User: How does this 94-residue minibinder sit on its target, bacterial 7-carboxy-7-deazaguanine synthase?

Target: MKVTEIYASLQGETTHAGRPSVLVRFTGCSLRCRYCDTAYAFYGGEESAPEEVADAVRAYGIGLVLLTGGEPLEQVELARLVSILLDRGHEVLIETGGHRPIAGIDSRAIKIVDVKCPGSGHDADVLWENFEALGPRDEIKFVLTGRADYEWAKETLRSRLGRWRGTVLFSAAEKRLAPADLAAWILEDRLPVRLQIQLHKVLWPDRDRGV

Starting design: MKLSDLFEMIKEDMEGKDAFDRETKIGANTIYEASVEKPDGTRWVVFVKANPKKKKYRVAIMEDSEDGEPEEFKSNSLEDLYERVKKKLKEVLS

Advisor: The structures here are models, so every effect on binding is a prediction, not a measurement. The binder lays a beta sheet across the target. On its first strand, F20 rests against target R209 and G210, R22 pairs with target E5, T24 hydrogen-bonds to the backbone of target I6, and I26 meets a patch including target V3 and I6. Further across the sheet, binder F47 and M62 touch target Y40, and binder R58 pairs with target E46.

User: Binder K49, on the third strand, hydrogen-bonds to the backbone of target Y43 and lies against G44, G45 and E46. Does K49->H retain, exceed or fall short of the starting design's binding?

Advisor: It is predicted to exceed it, and becomes the parent sequence. H49 still touches target G45 and E46, and binder R58 gains a hydrogen bond to the G45 backbone. Some packing elsewhere is lost, but the compact ring may leave R58 more room to settle.

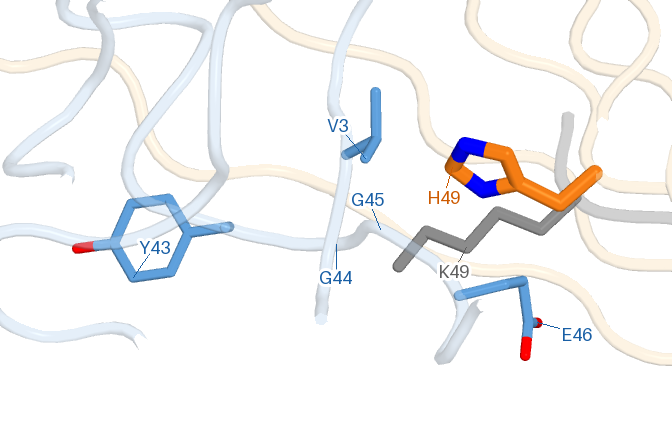
K49->H beside target Y43, G44, G45 and E46, with the old side chain gray, the new one orange and target residues blue. Throughout, dashed lines are the polar contacts of just the one model drawn; some don't hold up in repeat predictions, and the text doesn't count them.

User: Binder R22 forms a salt bridge with target E5, leans on Y7 and hydrogen-bonds to the G210 backbone, while binder loop residue K54 has no lasting contact. Does R22->G + K54->N make the binder less effective?

Advisor: Yes, it is predicted to be far less effective, with no reliable bound arrangement. Removing the arginine side chain is a plausible cause, but this variant cannot separate the two mutations.

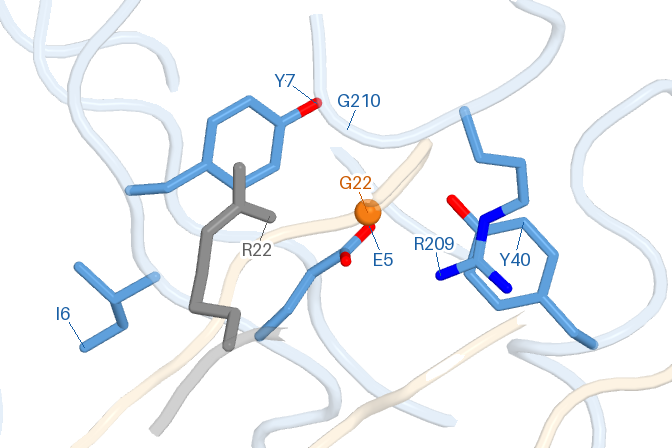
R22->G, with the variant overlaid on the earlier pose, near target E5, Y7 and G210.

User: Binder R43, on the third strand, lies against target R209. Is R43->H a gain-of-affinity mutation?

Advisor: No, predicted affinity is about unchanged, so R43 stays. H43 touches target D208 and R209, and the backbone of binder A19 hydrogen-bonds to target R207. The position seems to accept either side chain.

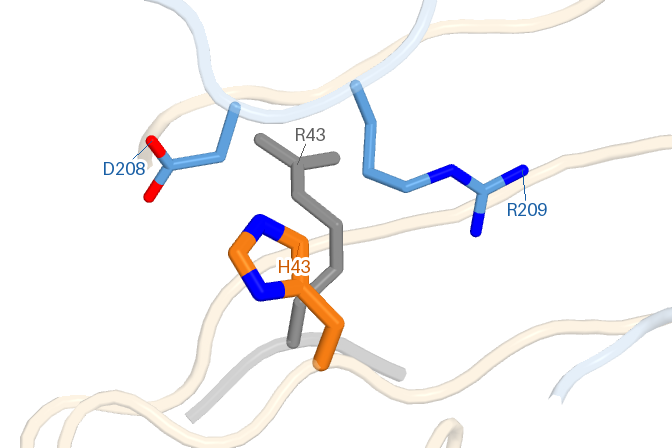
R43->H beside target D208 and R209.

User: Binder E33, on the second strand, pairs with target R209 but sits near the like charge of target E5. Does E33->Q make the binder stick better?

Advisor: Yes, modelled binding improves, and this is the new parent sequence. Q33 hydrogen-bonds to target E5, while binder D64 takes over the salt bridge to R209, which also lies near binder R43's positive charge. The neutral amide probably helps by turning repulsion from E5 into a favorable contact.

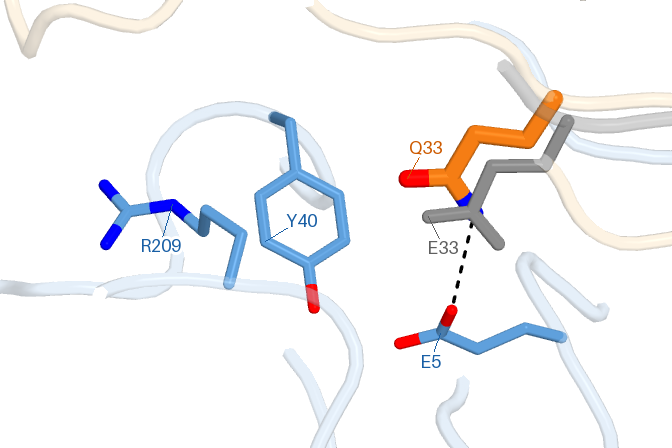
E33->Q with target E5, Y40 and R209.

User: Binder R22 still touches target E5, Y7 and G210. How does R22->G alone compare with the parent sequence?

Advisor: Its predicted binding falls short, so it is dropped. G22 makes no lasting contact, and binder D18 loses its hydrogen bond to the target D208 backbone, though binder H49 gains one to target E46. Glycine likely leaves Y7 uncovered and may loosen the strand.

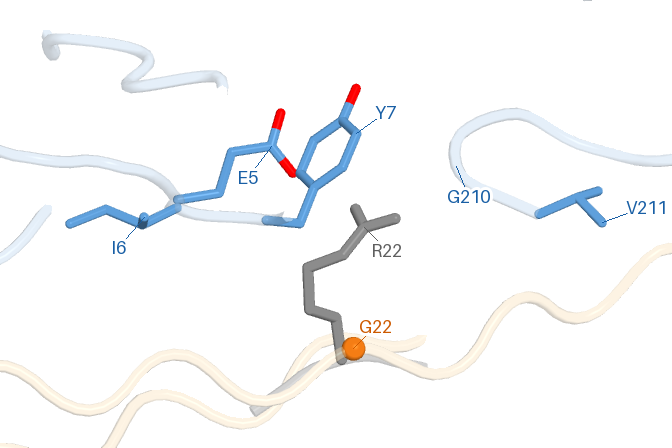
R22->G near target E5, Y7 and G210.

User: Take binder R22 with those same contacts, and second-strand N29, which rests on target E46. Does R22->H + N29->S weaken binding?

Advisor: No, it is predicted to be about equally effective, and the parent sequence stands. H22 keeps the contact with target Y7 without the E5 salt bridge, and binder S29 and H49 both hydrogen-bond to target E46. A ring covering Y7 may be enough, or S29 may be offsetting a loss.

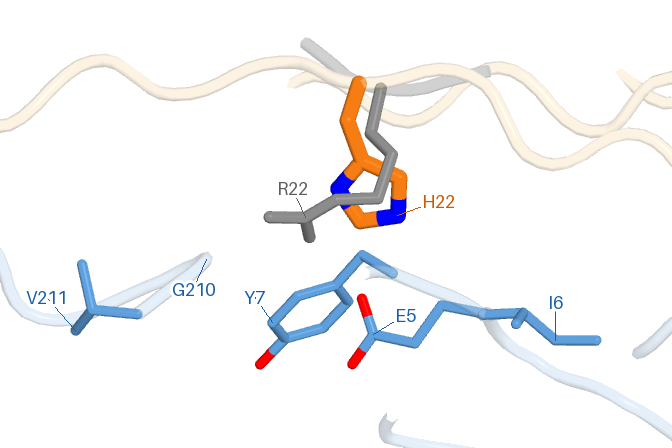
R22->H near target E5, I6 and Y7.

User: In the binder's loops, G68 only grazes target Y43, and N76 has no lasting contact. Does G68->Q + N76->S bring a gain in affinity?

Advisor: Yes, predicted affinity improves, and both mutations join the parent sequence. Q68 still only brushes Y43, and S76 stays clear of the target. However, neighboring binder D67 now forms a salt bridge with target R32, and binder H49 hydrogen-bonds to target E46. Replacing a flexible glycine might steady the loop carrying D67, but neither mutation can be credited alone.

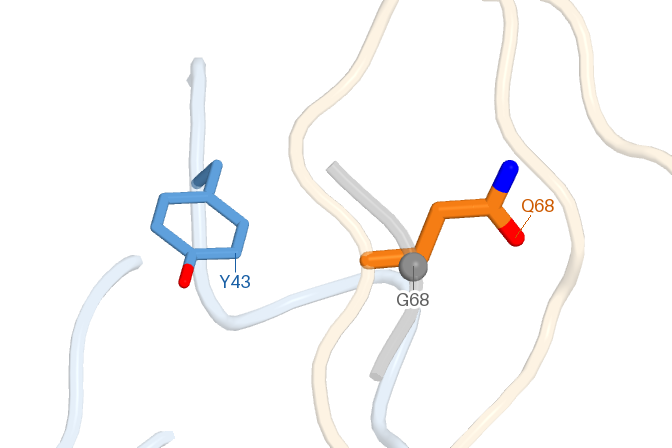
G68->Q beside target Y43.

User: Binder R58, on the fourth strand, pairs with target E46 and hydrogen-bonds to the G45 backbone. Does R58->I help the binder hold on?

Advisor: No, predicted binding is far worse, and the variant is set aside. No dependable pose emerges. Isoleucine offers neither a charge nor a side-chain hydrogen bond, which suggests that this polar patch relies on the arginine.

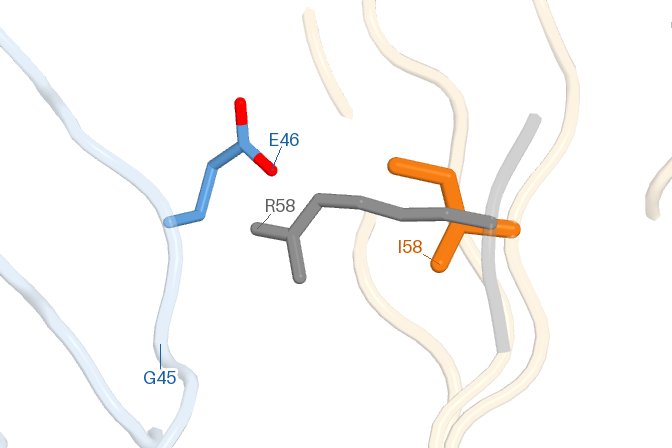
R58->I, with the variant overlaid on the earlier pose, beside target G45 and E46.

User: Binder F47, on the third strand, nestles against target T4 and Y40. Does F47->Y match, beat or trail the parent sequence?

Advisor: It trails far behind in predicted binding, so F47 stays. Y47 keeps both contacts and adds a hydrogen bond to the target Y40 backbone, but binder N29 and I31 lose their packing on target E46, and binder H49 loses its hydrogen bond to it. Making room for the hydroxyl may disturb the neighboring fit.

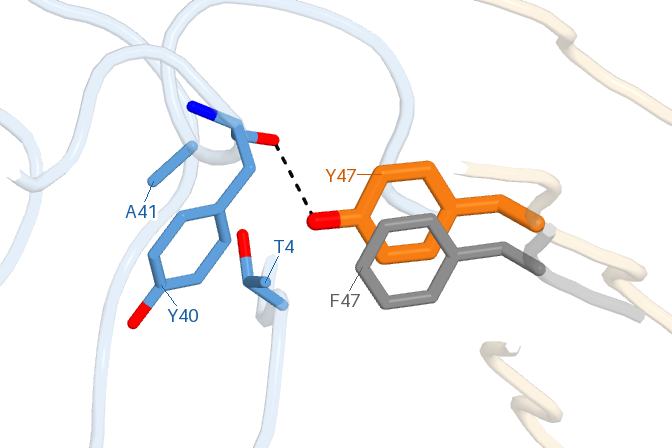
F47->Y with target T4, Y40 and A41.

User: Binder I26 sits against target V3, I6 and E52, and binder F47 against T4 and Y40. Does I26->R + F47->M make the binder less effective?

Advisor: Yes, much less effective in the predictions, and neither mutation is kept. The variant has no reliable pose. Arginine puts a charge against a largely hydrophobic patch, and methionine gives up the flat ring, so either or both could be responsible.

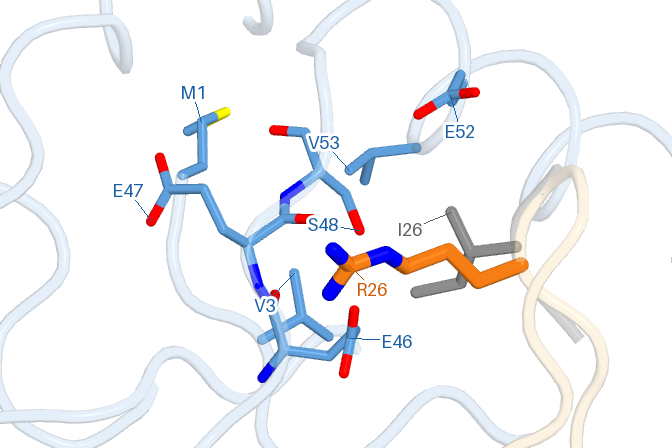
I26->R, with the variant overlaid on the earlier pose, near target V3, S48 and E52.

User: Binder R22 currently engages target E5 and Y7, and binder R58 holds target G45 and E46. Does R22->K + R58->S raise affinity?

Advisor: No, it sharply reduces predicted affinity, and both arginines stay. K22 touches target Y7 but misses E5, and S58 has no lasting contact. The binder shifts, with its N29 moving from target E46 to E47 and S48. Given the isoleucine result, losing R58 is a likely contributor, though lysine's share is unknown.

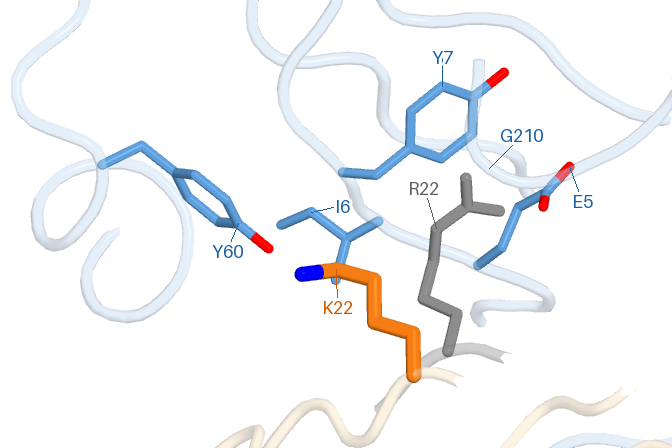
R22->K near target E5, Y7 and Y60.

User: With binder R22 again starting on target E5 and Y7, does R22->S make the binder stick better?

Advisor: No, modelled binding is far worse, and the parent sequence is unchanged. S22 has no persistent contact, and binder N29, I31 and H49 all give up interactions with target E46. Like glycine, serine is probably too short to cover Y7.

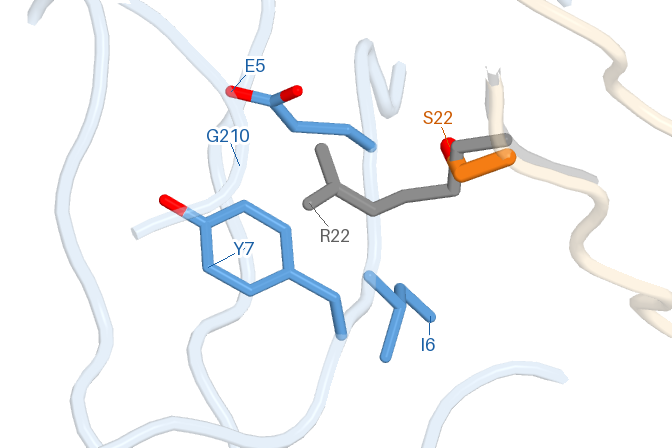
R22->S near target E5, I6 and Y7.

User: Binder K25, on the first strand, only brushes target A56. Where does K25->G stand against the parent sequence?

Advisor: It falls far short in predicted binding and is not kept. G25 grazes target I6, and the whole binder shifts: its T24 loses hold of I6, and its D18 trades the target D208 backbone for a salt bridge with target K175. Glycine is a poor strand former, so it may unsettle the segment carrying T24 and I26.

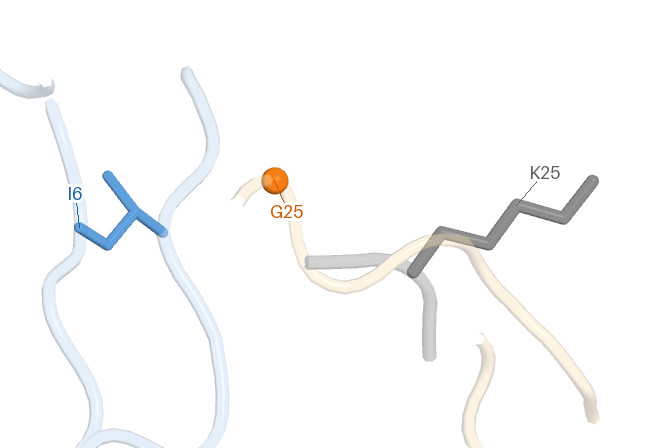
K25->G near target I6, with the old binder overlaid on the new pose.

User: Binder G27, in the loop after that strand, makes only glancing contact with target E52. Does G27->H impair binding?

Advisor: Yes, the predicted loss is large, so G27 stays. The variant has no trustworthy bound arrangement. The old contact explains little, but the turn may need glycine's backbone freedom or lack room for a ring.

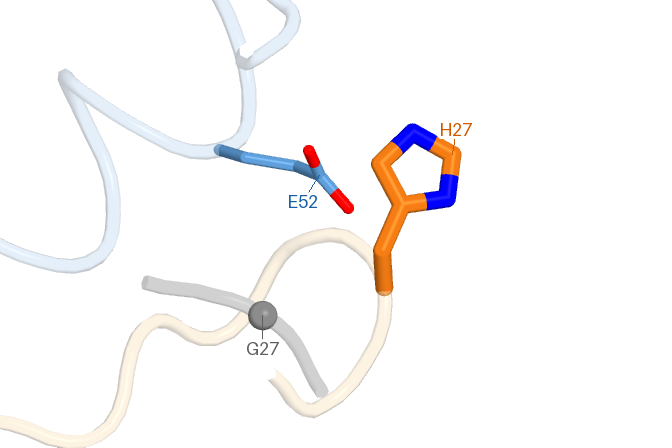
G27->H, with the variant overlaid on the earlier pose, beside target E52.

User: Binder E72, on the fifth strand, has no lasting contact with the target. Is E72->P a gain in affinity?

Advisor: No, it reduces predicted affinity and is dropped. P72 also makes no stable contact, while binder H49 loses its hydrogen bond to target E46. Proline lacks a backbone NH and may distort the sheet, an indirect effect the contacts alone cannot establish.

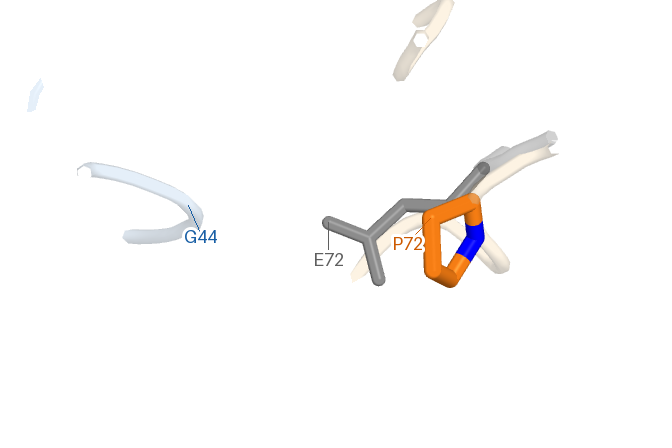
E72->P near target G44.

User: The parent sequence now carries Q68 and S76, with its R22 on target E5 and Y7. Does R22->G improve binding in this setting?

Advisor: No, predicted binding is far worse, and R22 stays. G22 again makes no lasting contact, and binder D18 lets go of target R207 and D208. New links, including binder Q33 to target R209 and binder E37 to target K175, evidently do not compensate. This again suggests that position 22 needs a sizeable side chain.

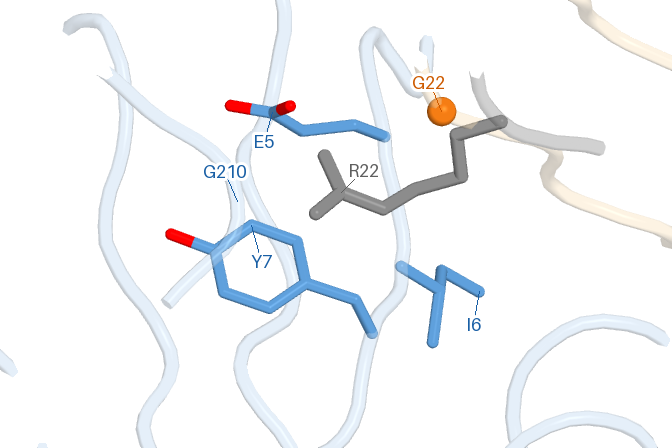
R22->G beside target E5, I6, Y7 and G210.

User: Which design is best overall?

Advisor: The one carrying K49->H + E33->Q + G68->Q + N76->S. It is predicted to bind far better than the starting design, and its interface is modelled with confidence.

Final design: MKLSDLFEMIKEDMEGKDAFDRETKIGANTIYQASVEKPDGTRWVVFVHANPKKKKYRVAIMEDSEDQEPEEFKSSSLEDLYERVKKKLKEVLS

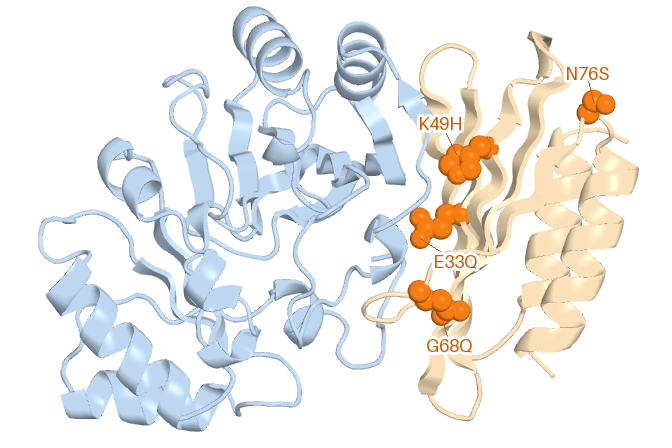
The whole final complex, with the target pale blue, the binder pale orange and side chains that differ from the start as orange spheres.

User: What does this target want from a binder?

Advisor: The predictions favor an intact sheet with hydrophobic contacts flanked by well-matched polar ones. Binder F47 suits target T4 and Y40, and binder T24 and I26 cover the patch around target I6. Target G45 and E46 favor arginine at binder position 58, with histidine at 49. Target E5 prefers neutral glutamine to glutamate at binder position 33. Binder position 22 needs enough bulk to reach target Y7, with arginine the best-supported choice because it also pairs with E5. In the best model, binder D64 and D67 meet the positive charges of target R209 and R32.

The predictions argue against small side chains at binder position 22, losing the arginine at 58, and adding a hydroxyl at 47. They also disfavor glycine at 25, histidine at 27 and proline at 72, where the binder has little or no contact with the target but probably depends on the shape of its backbone.